Variants of a minibinder against GDP-D-glucose phosphorylase 1

Target, GDP-D-glucose phosphorylase 1 from Mesangiospermae: MAAEAGSPYFRLGYNSLGAFATINHLHFQAYYLSVPFPIEKAPTERIPVKCQSENGVKVSRLLNYPVRGLVYEGGNSVQDLSDMVVGACIWLQENNVPFNVLISDTGRKIFLLPQCYAEKQALGEVSQELLDTQVNPAVWEISGHMVLKRRKDYEEASEAYAWRLLAEVSLSEERFKEVETYIFAATGLVESLDEQMDADETMASTSQSSPPVATPLPEDCLVLQ

Starting minibinder: VSYVFFDDDGNELAEIDADGNLTITDYDVLDDDEAAAFQDEVGTDDPAEVAIAFAYLLFEQLGSVIVAIKDPDGNEIETQYIKRFNFDSFRQ

Backbone model:
């Protein structure tokens, strides 16, 4: 969809069940802006994995951003990129992990953002500060656009304030690495193996890189009913 | 419902009615040609979706947006204050 539009200003946002904005349960929203979203400017760290089918898709982690996420780009085709992200989204959906997706750069760059806000809210773990905003963060807010309902909050909001509020929707570092491992296993991503000449040792070393059995951990995110 | 957009000083900039029609109040922000181009590109008559897209356009010009949501009788239901944060102070 975004690549077919051909506009560098076009973005498409997706909100999974449990990651909706307050008023409409719209799964998809289109955005047209001439400037990058704040999340698009965040640095990334390339993850040394590639798909076993050699589809050219590259995966990175967001750095220096209040919400943890994966960034998919490349692919030998748009279909390769979209298939990889869809596979990850299916795993998240099947394991009741809410998530948001931002598609940018004419469909060539896709942000996958697992979250746990609804679970924290149900468990009473969301700060009163975020509850007082009366906003359920969705892809628009997570990408760097704060919607505030009180004039005082608007006038006083700082980057540090916005960071704290958005960070509450993020998976913990530990849970994010776990989810990452499961997504990679489900989508056929393996470590890039550039160094080994001796074929016999390759098989002996793989047990440390095997992902655990895919079971979602409830401590970071509630399964929405 | 309908949507009314304001600057920080409380001046009305534009309005989106319940049918999704955009009316410009402050022509320094957008003129009629720019408003027509916006409506052609947004591709929807859903007033909430039009309002979201218009808020994005105002961000490019103003850096922030205030929007009042009104019921059919003209009573304010809610006001939203929208602010962008780039997190530049946290950049490596």
């Amino acid at each position: 969809m975004a690549a077919e539009a051909g506009s560098p200003y076009f973005r498409l946002g997706y909100n999974s069940l449990g990651a909706f904005a307050t008023i409409n349960h719209l799964h998809f929203q289109a955005y047209y802006l001439s400037v990058p979203f704040p999340i698009e400017k965040a640095p990334t760290e390339r993850i040394p994995v590639k798909c076993q089918s050699e589809n050219g898709v590259k995966v990175s982690r967001l750095l220096n951003y209040p919400v943890r996420g994966l960034v998919y780009e490349g692919g030998n085709s748009v279909q390769d990129l979209s298939d990889m992200v869809v596979g990850a989204c299916i795993w998240l959906q099947e394991n009741n992990v809410p998530f948001n997706v931002l598609i940018s750069d004419t469909g060539r760059k896709i942000f996958l953002l697992p979250q746990c806000y609804a679970e924290k809210q149900a468990l009473g773990e969301v700060s009163q500060e975020l509850l007082d905003t009366q906003v359920n963060p969705a892809v628009w807010e997570i990408s760097g656009h704060m919607v505030l309902k009180r004039r005082k909050d608007y006038e006083e909001a700082s980057e540090a304030y916005a960071w704290r509020l958005l960070a509450e929707v993020s998976l913990s570092e530990e849970r994010f690495k776990e989810v990452e491992t499961y997504i990679f296993a489900a989508t056929g991503l393996v470590e890039s193996l550039d160094e080994q000449m001796d074929a016999d040792e390759t098989m002996a070393s793989t047990s440390q890189s095997s992902p655990p059995v895919a079971t979602p951990l409830p401590e970071d995110c509630l399964v929405l009913q | 419902v309908s949507y009314v957009f304001f600057d920080d000083d409380g001046n009305e900039l534009a309005e989106i009615d319940a049918d999704g029609n955009l009316t410009i109040t402050d022509y320094d922000v957008l003129d009629d040609d720019e408003a027509a181009a916006f409506q052609d590109e947004v591709g929807t008559d859903d007033p909430a979706e039009v309002a979201i897209a218009f808020a994005y356009l105002l961000f490019e010009q103003l850096g922030s947006v205030i929007v009042a949501i009104k019921d059919p009788d003209g009573n304010e239901i809610e006001t939203q204050y929208i602010k962008r944060f780039n997190f530049d102070s946290f950049r490596q």

All structures and outcomes described here were predicted by a model, not measured in an experiment.

1. With D8E+I66P in the starting design, predicted binding fell sharply. Binder D8 had hydrogen-bonded to target R151 and Y154, while I66, in binder strand 4, grazed both. The variant could not be placed reliably. Proline lacks a backbone NH and may have disrupted the strand, though the longer glutamate could also have contributed.

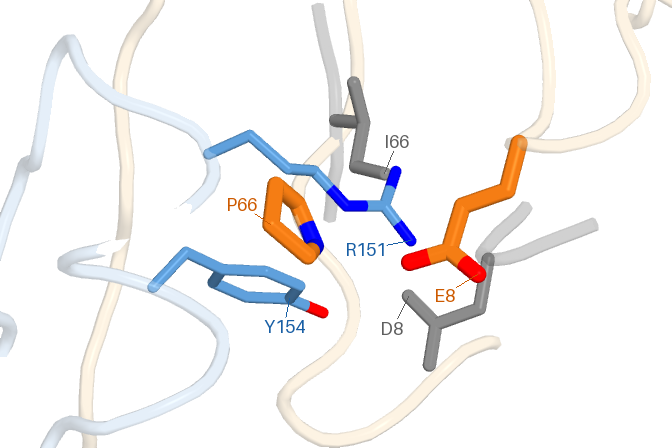
D8E+I66P laid onto the earlier pose near target R151 and Y154, with old side chains gray, new ones orange and target residues blue. Each close-up shows one of several predicted models, with close polar atoms joined by dashes; the description keeps to bonds found in a majority of the models.

2. Modelled binding, given K83L+F85N, dropped. Both positions lay in binder strand 5, whose backbone paired with target M146 and G144. Binder K83 had also hydrogen-bonded to the backbone of target Y154 and A157, and binder F85 had rested against target M146 and A162. No dependable pose emerged, but leucine cannot donate lysine's hydrogen bonds, and asparagine suits a nonpolar site poorly.

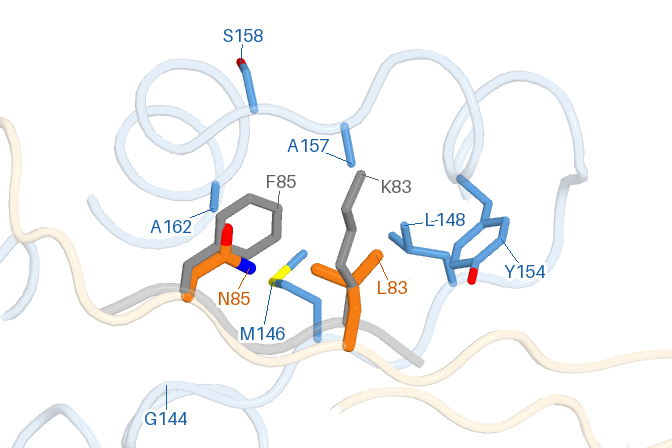
K83L+F85N beside target G144, M146, Y154 and A157.

3. Predicted affinity after K83R+F85L stood below that of the running best, still the starting design. These gentler replacements preserved charge and hydrophobicity, yet the pose was again uncertain. Shape probably mattered at one or both sites.

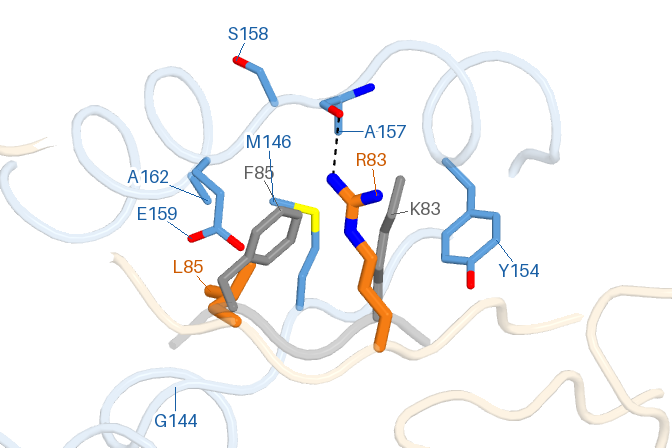
K83R+F85L beside target M146, Y154, A157 and A162.

4. With G10D+F59L in place, computed binding rose, and this variant became the running best. Binder loop position 10, previously without a steady contact, formed a salt bridge with target R151. In binder helix 2, L59 leaned on target H145, whereas the phenylalanine had met target W140. Binder Y56 also gained packing against target F37 and H145, so the charge pair, the repacking or both could have helped.

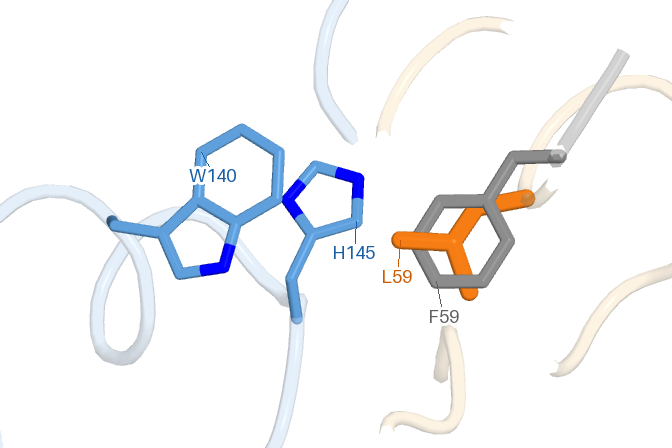
F59L with target W140 and H145.

5. Predicted binding, given D8Y+I82L, stayed level. Binder Y8 kept the backbone hydrogen bond to target R151 and lay against target Y154 and E155, but lost the hydrogen bond to Y154. In strand 5, binder L82 loosened the contact with target V147. Gains and losses may have cancelled, and neither replacement was kept.

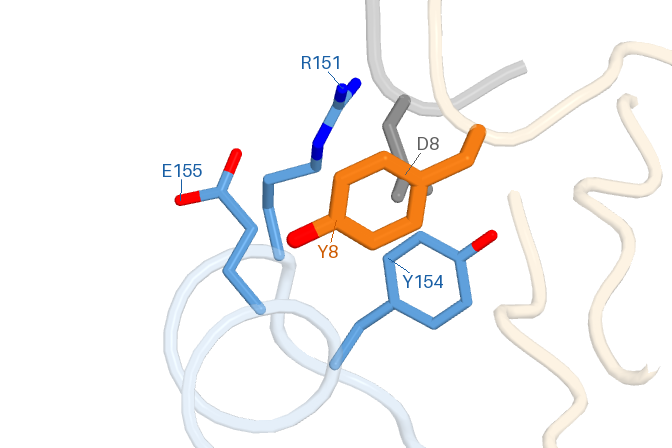
D8Y with target R151, Y154 and E155.

6. Modelled affinity after Y56F+D88P stood level with that of the running best, which was retained. Without its hydroxyl, binder residue 56 in helix 2 lost hydrogen bonds to the backbone of target V35 and P36, but added packing against target Y31 and L33. That perhaps also offset the hydrogen bonds to target E159 lost by the binder loop carrying P88.

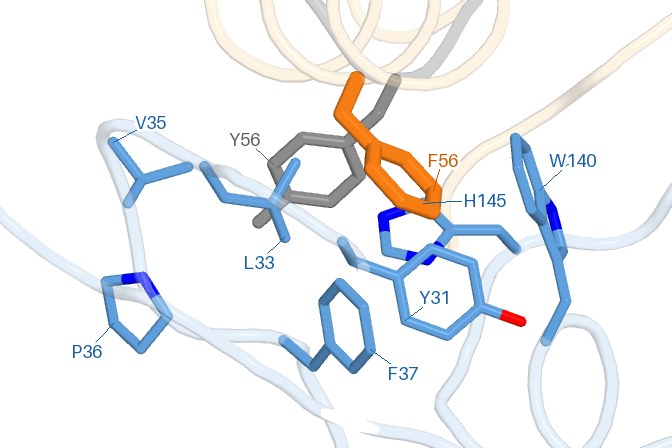
Y56F among target Y31, L33, V35, P36 and W140.

7. With A53Y+E60M in helix 2, predicted binding held steady, and the pair was not kept. Binder Y53 only brushed target A30, Y31 and Y32, while binder M60 met target V35 as the glutamate had. The added hydrophobic surface apparently found little to cover.

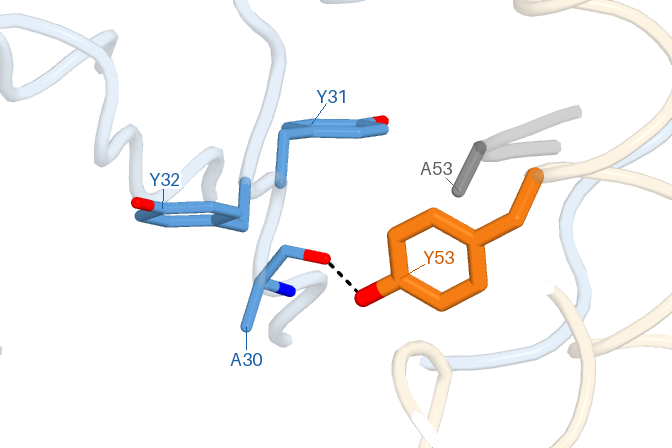
A53Y near target A30, Y31 and Y32.

8. Computed binding, given D10Y+E49L, dropped. Binder position 49, in helix 2, had no lasting target contact with either side chain. The likelier cause was at binder position 10, where neutral tyrosine gave up the salt bridge and merely skimmed target R151.

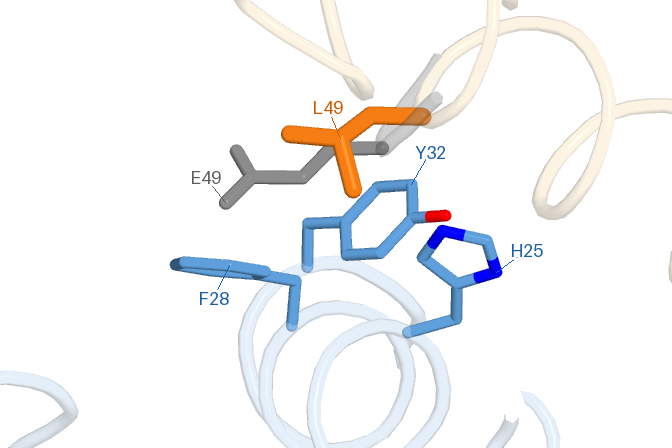
E49L with target H25, F28 and Y32.

9. Predicted affinity after I66E+F85L stood far below that of the running best. There was no trustworthy pose to inspect. Binder I66 had packed against target Y154, where a carboxylate would probably be costly to bury, and leucine at binder position 85 may have underfilled the space by target M146 and A162.

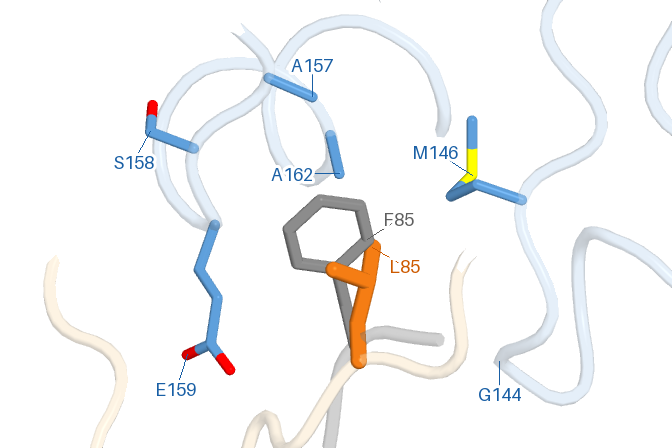
F85L among target M146, A157, E159 and A162.

10. With Y56K+K83Y in place, modelled binding fell steeply. The variant's placement was uncertain, leaving only the old contacts as evidence. Binder K56 would have brought a charge among target F37, W140 and H145, while binder Y83 was unlikely to reproduce lysine's hydrogen bonds to the target backbone.

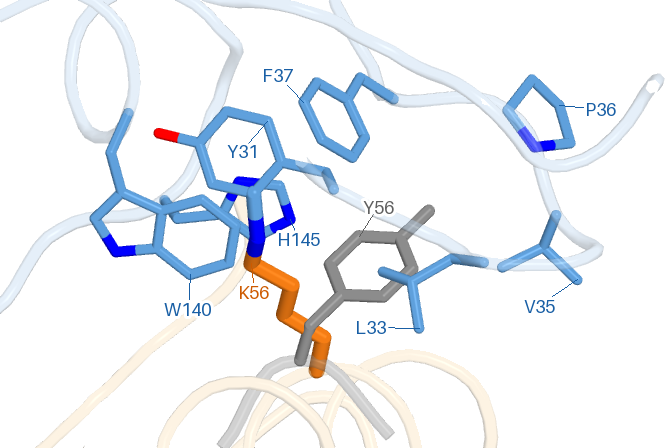
Y56K among target F37, W140 and H145.

11. Predicted binding, given Y27K+Q92N, stayed level. Neither binder loop position engaged the target consistently before or after, which probably explained the indifference. The running best was unchanged.

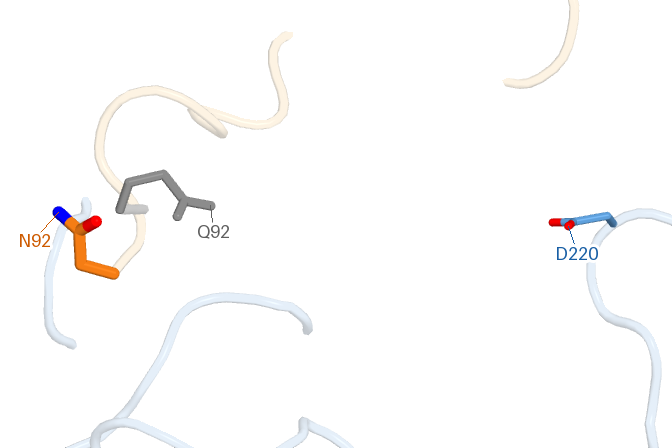
Q92N with target D220.

12. Computed affinity after E41T+A48D roughly matched that of the running best, and neither replacement was kept. Binder residue 41, in helix 1, traded a glancing contact with target L33 for one with target S7. Binder D48, in helix 2, scarcely reached target H25.

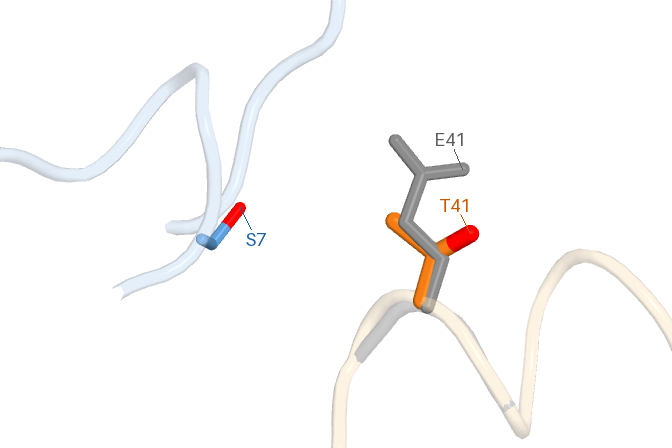
E41T near target S7, with the old binder laid onto the new pose.

13. With E41R+F87I in place, predicted binding fell a long way. Binder loop residue F87 had nestled among target Y65, P66, E159, A162, W163 and L166. Of these, isoleucine retained only Y65 and W163, and the pose shifted. Binder R41 found no steady partner. Loss of the broad aromatic ring seemed the likelier cause, although it was not tested alone.

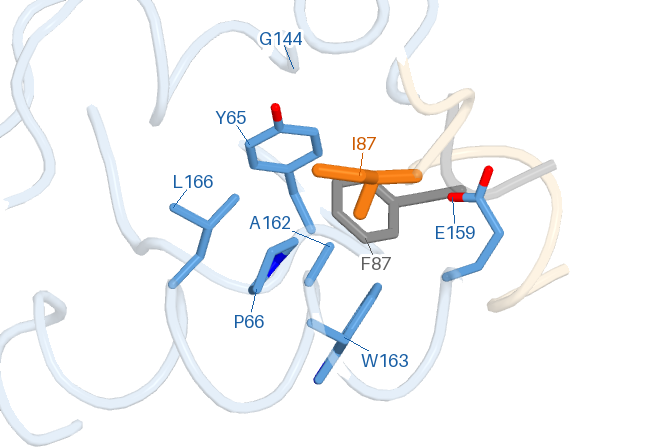
F87I among target Y65, P66, W163 and L166.

14. Modelled binding, given I52M+Q80E, stayed level, so the pair was set aside. Binder position 52, in helix 2, remained marginal to the interface. In strand 5, binder E80 kept its packing against target V147 and added a salt bridge to target K149. The contacts did not explain why that brought no gain.

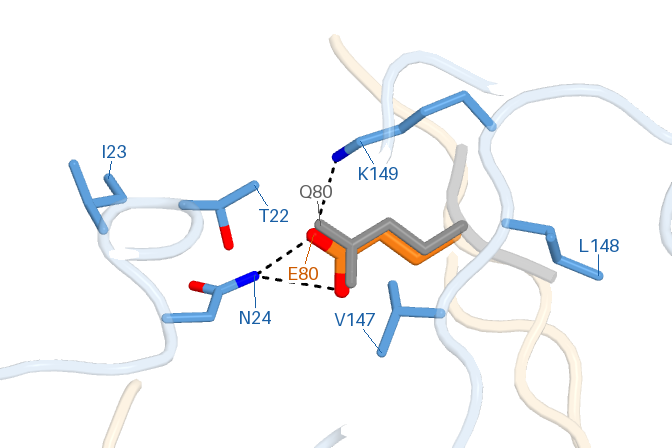
Q80E near target I23, V147 and K149.

15. Predicted affinity after Q80L+F90D stood above that of the running best, and both replacements were carried forward. Binder L80 lay against target V147 and K149, plausibly suiting the valine and the lysine's aliphatic stem better than glutamine or glutamate had. Binder loop residue D90 gave up the phenylalanine's contacts with target E159 and W163. That ring appeared dispensable, but the two effects could not be separated.

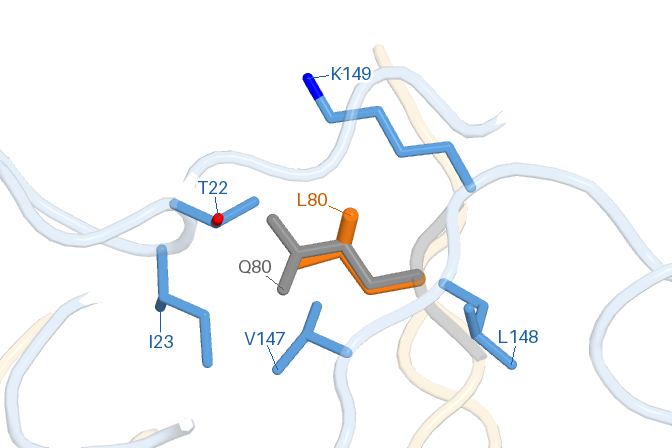
Q80L near target I23, V147 and K149.

16. With A53S+Y56A in place, computed binding rose, giving a new running best. Binder S53 hydrogen-bonded to the backbone of target Y32. Binder A56 kept only target L33 from the tyrosine's contacts, but binder A55 now met target W140. Removing the bulky ring may have let helix 2 settle closer, though neither replacement was tried alone.

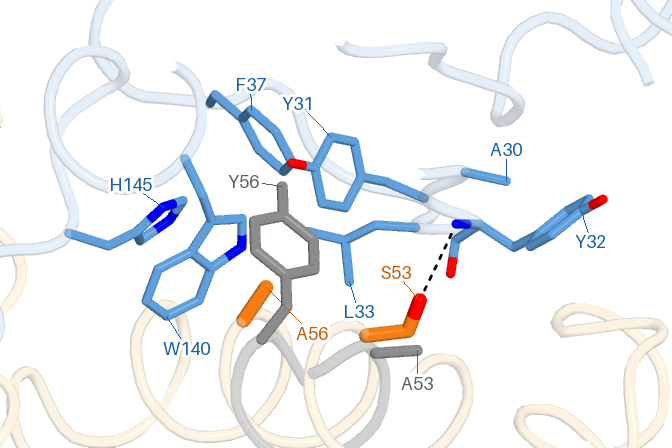
A53S+Y56A beside target Y32, L33 and W140.

17. Predicted binding, given D10G+V42I, dropped. Binder I42, in helix 1, made fuller contact with target Y32, but glycine at binder position 10 removed the salt bridge to target R151. Together with variants 4 and 8, this suggested that the charge pair mattered.

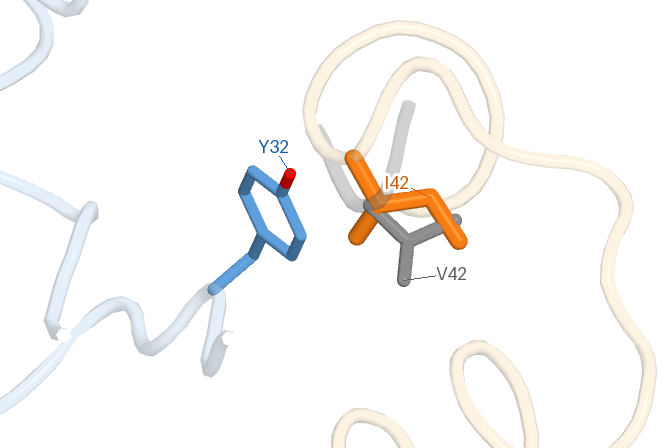
V42I beside target Y32.

The best design overall was variant 16, carrying G10D+A53S+Y56A+F59L+Q80L+F90D. It had a confidently modelled interface and was predicted to bind far better than the start.

Final sequence: VSYVFFDDDDNELAEIDADGNLTITDYDVLDDDEAAAFQDEVGTDDPAEVAISFAALLLEQLGSVIVAIKDPDGNEIETLYIKRFNFDSDRQ

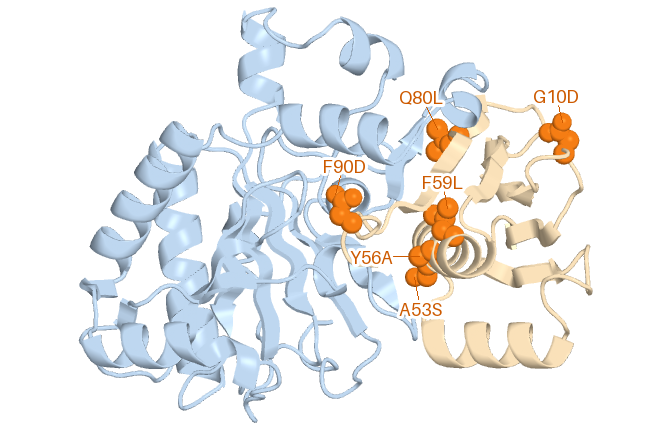
The final complex, with the target pale blue, the binder pale orange and side chains that differ from the start as orange spheres.

Against this target, the predictions favored a binder strand pairing through positions 81, 83 and 85 with the backbone of target L148, M146 and G144. On and just beyond that strand, they favored leucine at 80 against target V147, lysine at 83 to reach target backbone carbonyls, and phenylalanines at 85 and 87 for the nonpolar surface around target M146, A162 and W163. Nearby, they favored aspartate at binder position 10 opposite target R151 and isoleucine at 66 against target Y154. Binder helix 2 did best with serine at 53, alanine at 56 and leucine at 59, facing target Y32, L33, W140 and H145.

The predictions disfavored variants that lost binder D10, replaced K83, shrank F85 or F87, or placed proline or glutamate at 66 or lysine at 56. Because the replacements came in pairs, each of these single-position preferences remains an inference.